# A nanobody against a Methylobacterium DUF1488 protein

The surface covered by this nanobody was a patch of strands and flanking loops on a DUF1488 domain-containing protein from Methylobacterium, possibly one domain of a larger chain. All structures and binding effects here were model predictions, not experimental findings.

Target sequence: MPLERYTHGSPHYDAGTEGAIRFPMTDGQRVIACEITAEVLRDTFGEDGSDPLDEFLRHRAAIEAAASRAFDVGSFPNDLMELTTADFRGARPS

Starting nanobody: QVQLVESGGGLVQPGRSLRLSCAASGYSISIFAMAWYRQAPGKQRELVASITSSGRTNYADSVKGRFTISRDNGKNTVYLQMNSLKPEDTAVYYCNVNHGFYWGQGTQVTVSS

The predicted pose of the binder on its target:
């Protein structure tokens, strides 16, 4: 079951993790809180000095695709997914 | 629009119990992780208990064995049963949806002799 954007929520800064963006995605059964840090955004997309939320929005489709691939191969028992730079390294093995 | 209304707070003596309720409207909570946080004056907000969409629970060490989170998806409500209350449990308690996505307004719990 691939993750898709949960359209009844907006990406936002996480109150507890400085510089992190949380965004909701769904597999139809539950909503996963996905998280990407400013560090991962910078290391993946290279936009120094950008506001992390603006950078997230510019690359949203690619980030959501990475979240969907990570969901296919992982386990997220807390309904929370923390993306890393590894989640953006090329296509998954076929 | 999601609205979360906490209730059940109050002033109680140490060792007593309270049950907090969080009634949600606007969307079904059944697909979300739900949680209770608390914030005492001058301190950061801290996780107290969480319950996933599948019912898996987690607790802060300071409340483990005394507090129980539960959900009733049919009533669109999450509960926090707080037993053996201590003065250290004094705080505003907040209901939360989806790891910070929506927050309630909070309900005050004061434990004092």
């Amino acid at each position: 079951m691939p993750l898709e954007r949960y359209t009844h929520g907006s990406p936002h800064y996480d109150a507890g993790t400085e510089g992190a963006i949380r965004f909701p995605m769904t597999d139809g059964q539950r909503v996963i809180a996905c998280e990407i840090t400013a560090e991962v955004l910078r290391d993946t997309f290279g936009e120094d000095g950008s506001d992390p939320l603006d950078e997230f929005l510019r690359h949203r489709a690619a980030i959501e695709a990475a979240a969907s691939r990570a969901f296919d191969v992982g386990s997220f028992p807390n309904d929370l997914m923390e993306l890393t730079t590894a989640d953006f390294r090329g296509a998954r093995p076929s | 629009q999601v609205q979360l209304v906490e209730s059940g707070g109050g002033l109680v003596q140490p060792g007593r119990s309270l049950r907090l309720s969080c009634a949600a409207s606007g969307y079904s909570i059944s697909i979300f992780a739900m949680a209770w946080y608390r914030q005492a004056p001058g301190k950061q907000r801290e996780l107290v208990a969480s319950i996933t969409s599948s019912g898996r629970t987690n607790y802060a060490d300071s409340v483990k064995g005394r507090f129980t989170i539960s959900r009733d998806n049919g009533k669109n409500t999450v509960y926090l049963q707080m037993n053996s209350l201590k003065p250290e449990d004094t705080a505003v308690y907040y209901c939360n949806v989806n790891h910070g996505f929506y927050w309630g307004q909070g309900t005050q719990v004061t434990v004092s002799s």

Residues were numbered sequentially along each chain, without an antibody scheme. At the start, binder CDR1 lay against target Y6 and Q29 to V31, CDR2 against the P77 to D79 loop, and CDR3 across H12, R22, P24 and their neighbours. Each round edited the best design so far, called the reference.

## CDR3 and its neighbouring loops

Round 1 combined T52I, R56G and G100L. In CDR2, T52 had rested on target N78 and R56 on target P77, while the backbone of G100 in CDR3 had hydrogen-bonded to target H12. Relative to the reference, the variant was predicted to bind far worse. It had no reliable pose, and the three edits could not be judged separately.

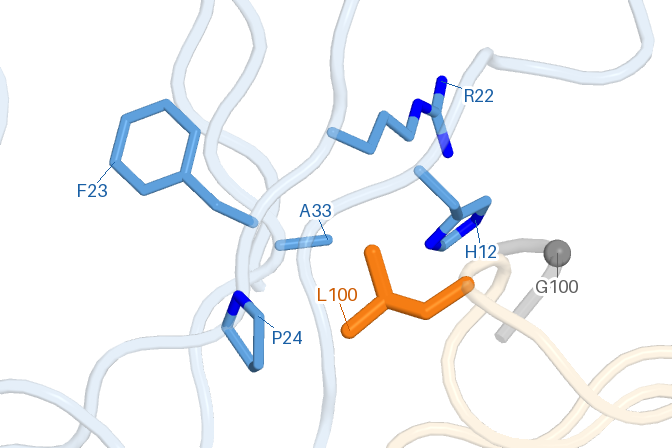
G100L near target H12, R22 and P24, with the old side chain in gray, the new one in orange and target residues in blue. Each close-up shows one of several predicted models, with close polar atoms joined by dashes; the description keeps to bonds found in a majority of the models.

Round 2 made F101S, replacing a CDR3 ring that had lain against target G9, H12 and P24. If tested, it would be expected to come out far behind the reference. No convincing placement emerged, perhaps because nothing else in this version of the loop replaced the ring's packing.

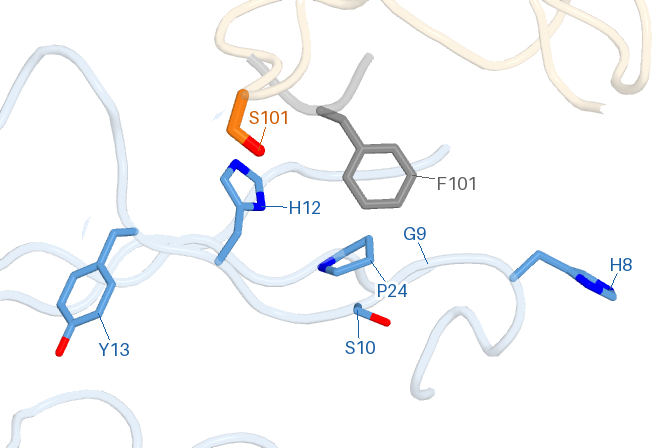
F101S overlaid on the reference pose, near target G9, H12 and P24.

Round 3 tried F101T at the same contact with target G9, H12 and P24. Predicted binding deteriorated sharply. The pose was again uncertain, suggesting that threonine's extra methyl group could not make up for the ring.

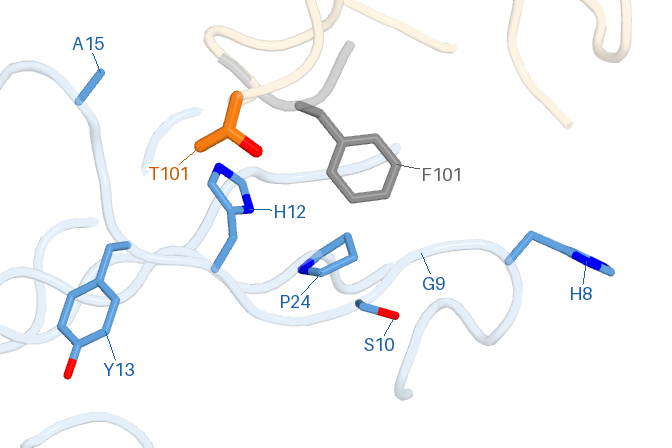
F101T overlaid on the reference pose, near target G9, H12 and P24.

Round 4 combined F32I, H99F and F101D. Binder F32 had touched target Y6 and V31, and F101 still covered G9, H12 and P24. H99 had packed on target A33 and L80, with hydrogen bonds from its backbone to R22 and from its side chain to the N78 backbone. Compared with the reference, the variant was predicted to bind better, and it became the new reference.

The pose shifted. F99 now sat on target Y6, G9, P24 and V31, while I32 kept only V31 and D101 only H12. Binder N98 gained a hydrogen bond from its backbone to target R22 and another to the backbone of target D79. The new ring plausibly took over the old one's job on G9 and P24, which would explain why F101 could now be spared, although no single edit could be credited.

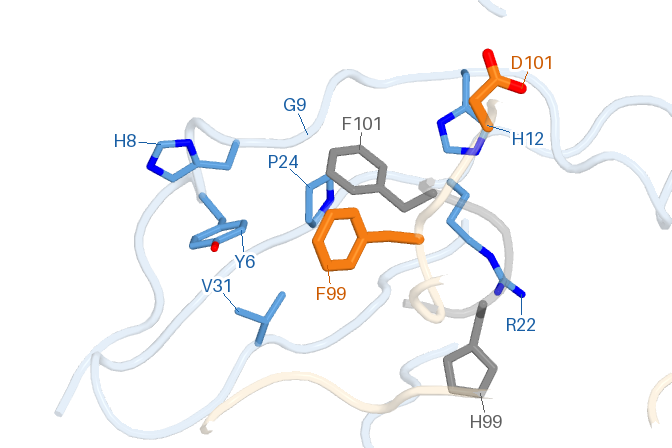
H99F and F101D near target Y6, G9, H12, P24 and V31, with the old binder laid onto the new pose.

## CDR1 and the target's D79 loop

Round 5 made S30G at a CDR1 serine with no lasting target contact. In a test, it would be expected to fall behind the reference. Glycine made no steady contact either, so contacts did not explain the result, though a looser loop was one possibility.

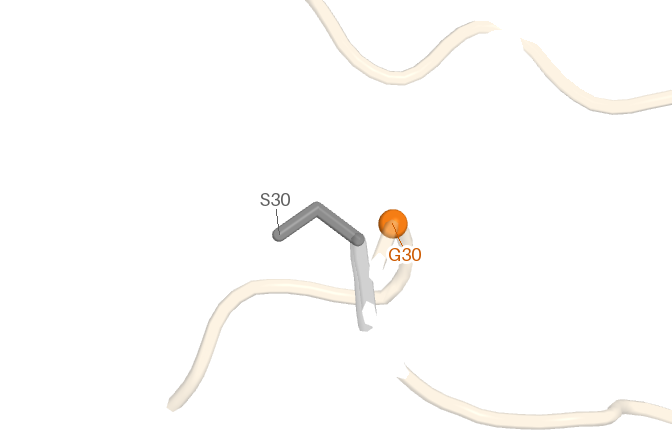
S30G, with no target residue close enough to be drawn.

Round 6 made A33T, where the binder's alanine had only grazed target D79. Modelled binding improved, and the edit was carried forward. T33 formed a hydrogen bond to D79, probably because it placed a hydroxyl within reach of a carboxylate that alanine's methyl could not satisfy.

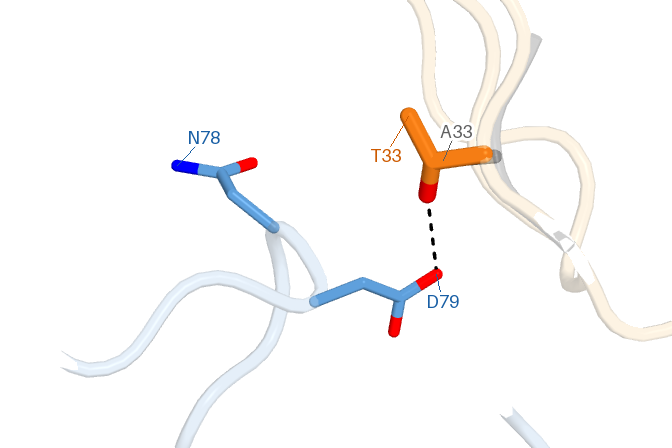
A33T beside target N78 and D79.

Round 7 made T52D, replacing a threonine that had rested against target N78 and D79. Relative to the reference, it was predicted to bind worse. D52 kept the N78 contact but brought a negative charge close to D79. That repulsion likely outweighed two gains elsewhere, a hydrogen bond from binder T33 to the target N78 backbone and packing of binder N98 on target A33.

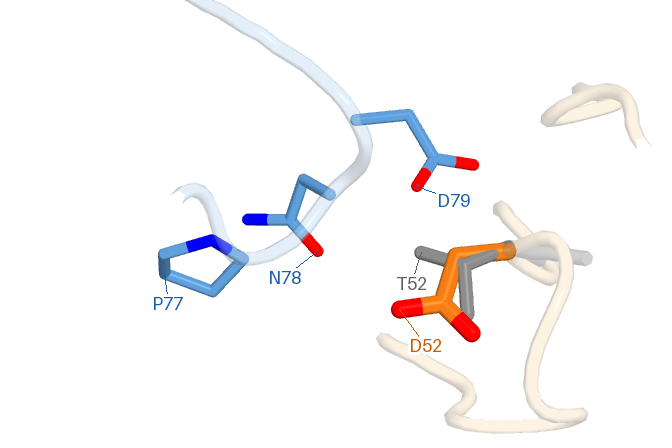
T52D beside target P77, N78 and D79.

## CDR3 across the strands

Round 8 made F99Q, replacing the ring on target Y6, G9, P24 and V31. If tested, it would be expected to finish well behind the reference. The model could not place the binder with confidence. A flexible amide was probably a poor substitute for a flat, nonpolar ring on this largely hydrophobic patch.

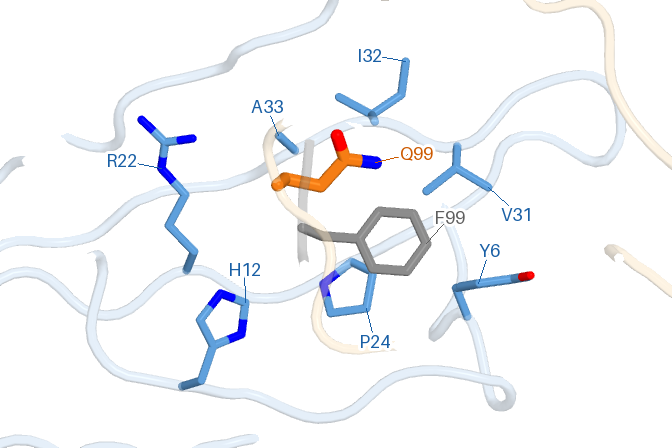
F99Q near target Y6, P24 and V31.

Round 9 made N98V. The asparagine had hydrogen-bonded to the target D79 backbone, and through its own backbone to target R22. Predicted binding deteriorated. V98 kept the R22 bond but lost the one to D79, so the cost likely came from removing the polar side chain.

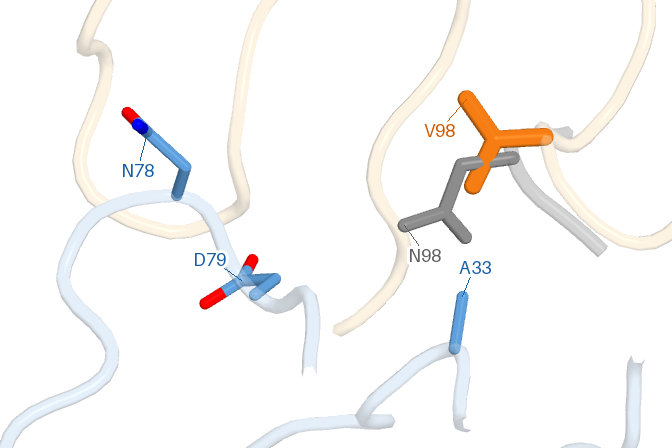
N98V near target A33, N78 and D79.

Round 10 combined I31D, N98A and F99Q. Binder I31 had packed on target Q29, R30 and V31, forming a backbone-to-backbone hydrogen bond with V31. N98 had linked target R22 and D79, and F99 had covered the hydrophobic patch. Against the reference, the variant was predicted to bind far worse. It lacked a dependable pose, but so had F99Q alone, leaving the other edits' effects unknown.

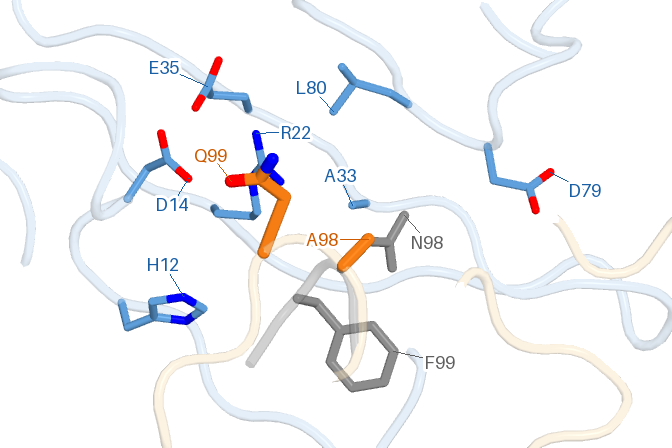
F99Q and N98A overlaid on the reference pose, near target R22, A33 and D79.

Round 11 combined Y27W, N98R and F99Y. Binder Y27 had leaned on target H8, N98 had bonded to R22 and D79, and F99 had occupied the patch around P24. The expectation for a test was a place far behind the reference. No trustworthy pose was found. Larger side chains may have crowded the interface, but tyrosine at 99 could not be judged apart from the other edits.

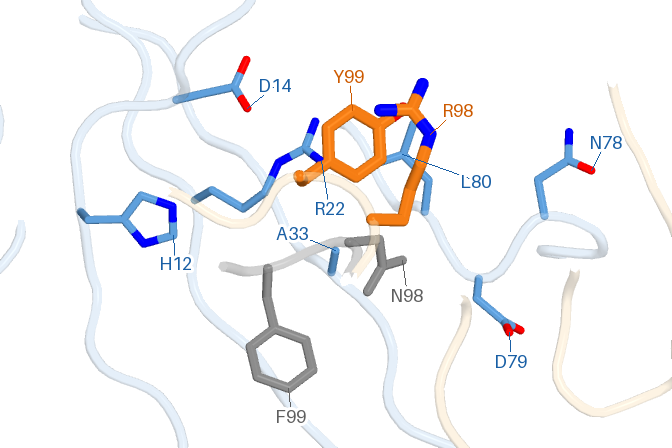
F99Y and N98R overlaid on the reference pose, near target R22, A33 and D79.

Round 12 made G100T, at the glycine whose backbone had bonded to target H12. Computed binding deteriorated greatly. The hydrogen bond disappeared, and T100 only brushed target H8, G9 and H12. The loop probably needed glycine's small size or backbone freedom to make that bond.

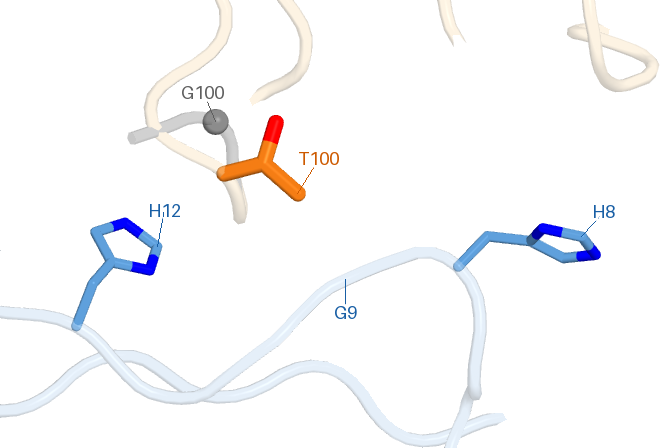
G100T beside target H8, G9 and H12.

Round 13 made N98G, again at the link to target R22 and D79. Relative to the reference, it was predicted to bind far worse. Unlike valine, glycine left no well-defined pose, perhaps because it both gave up the side-chain bond and loosened the backbone facing R22.

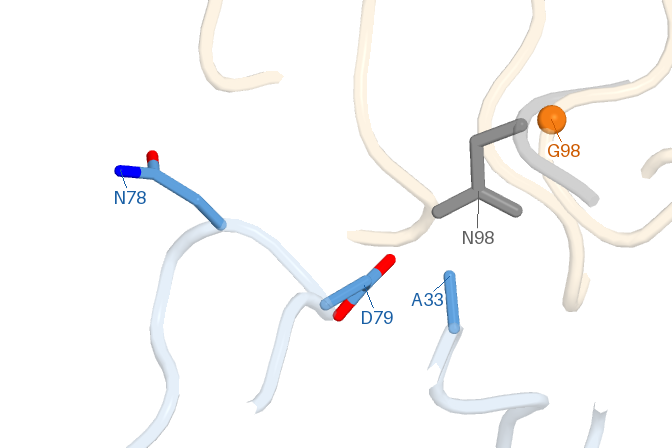
N98G near target A33, N78 and D79.

Round 14 made F99M at the contact with target Y6, G9, P24 and V31. If tested, it would be expected to trail the reference by a wide margin. M99 packed only on Y6 and formed a backbone-to-backbone bond with target S10. Binder N98 lost its bonds to R22 and D79, and D101 came off H12. Hydrophobicity alone thus seemed insufficient, and the rigid ring probably also held its neighbours in position.

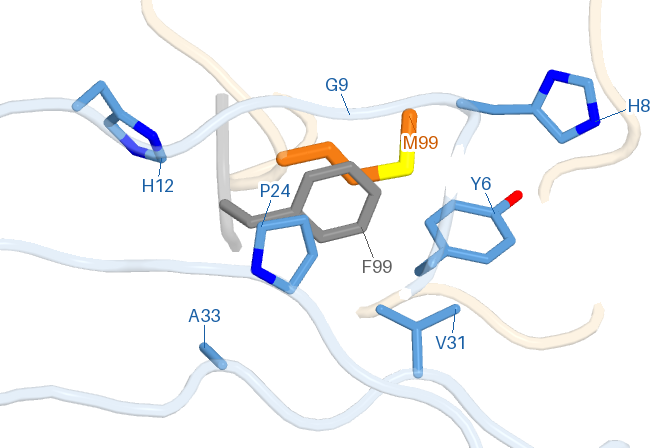
F99M near target Y6, G9, P24 and V31.

## CDR1 and the wider interface

Round 15 made S28T at a CDR1 position with no persistent target contact. Predicted binding improved, and the edit joined the reference. T28 had no steady contact either, so the interface offered no explanation, although a branched side chain might have steadied the loop.

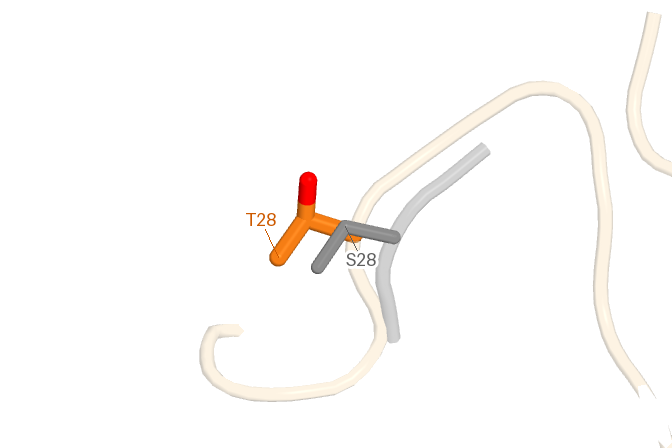
S28T, with no target residue near enough to be drawn.

Round 16 combined I31S, R56Y and F99E. Binder I31 had packed on target Q29 and V31 and paired with the V31 backbone, while R56 had only skimmed P77 and N78. F99 had covered target Y6, G9, P24 and V31, and by now R22 as well. Compared with the reference, the variant was predicted to bind far worse. Its pose was unresolved. A charge on the hydrophobic patch was a plausible cause, even with R22 nearby, but was not isolated.

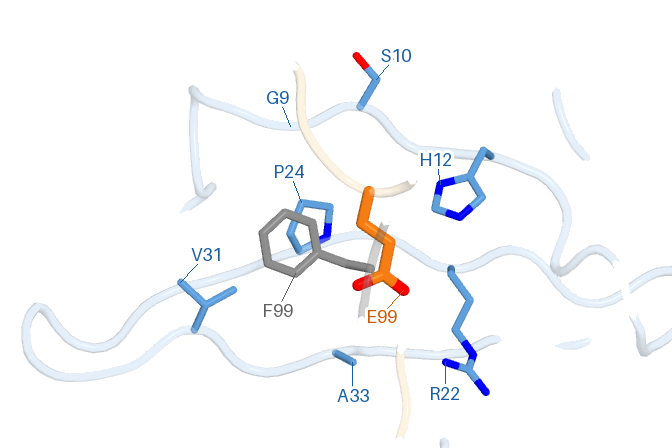
F99E near target G9, R22, P24 and V31.

Round 17 combined I31P, S53Q and F99Q. Binder I31 and F99 had made the contacts just described, and S53 had hydrogen-bonded to target D79 through both backbone and side chain. In a test, the variant would be expected to land far behind the reference. No credible pose emerged. Proline lacks a backbone NH and might have disturbed the pairing with target V31, but F99Q alone could have accounted for the result.

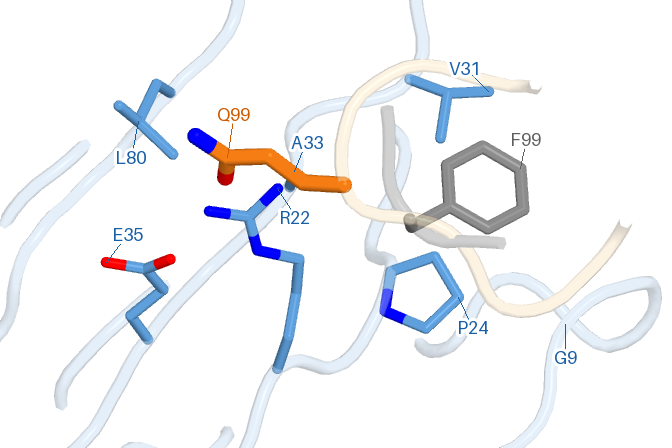
F99Q overlaid on the reference pose, near target G9, R22, P24 and V31.

## What the target wanted

The best design was the reference from round 15, carrying S28T, F32I, A33T, H99F and F101D. It was predicted to bind far better than the starting nanobody, with moderate confidence in the modelled interface.

Final nanobody: QVQLVESGGGLVQPGRSLRLSCAASGYTISIITMAWYRQAPGKQRELVASITSSGRTNYADSVKGRFTISRDNGKNTVYLQMNSLKPEDTAVYYCNVNFGDYWGQGTQVTVSS

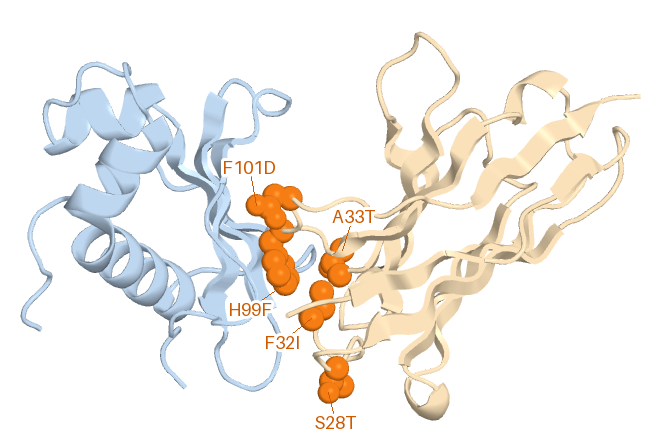
The final complex, with the target in pale blue, the binder in pale orange and side chains that differ from the start as orange spheres.

The predictions favored a phenylalanine over target G9 and P24, best supplied from binder position 99, where it also reached Y6, R22 and V31. Beside it, they favored asparagine at 98 to link target R22 and D79, and glycine at 100. Aspartate at 101 was accommodated alongside F99 and I32.

At target D79, they favored small, neutral hydrogen-bond donors, with binder T33 the directly supported case and S53 retained throughout the improvements. Binder I31 and I32 supplied aliphatic packing on target V31, though neither was examined alone. Threonine at binder 28 was preferred for reasons the contacts did not reveal.

The changes to avoid, on these predictions, were a negative charge at binder 52 beside target D79, flexible replacements for F99, loss of the N98 amide, added bulk at 100, glycine at 30, and removal of F101 without another ring to cover the patch.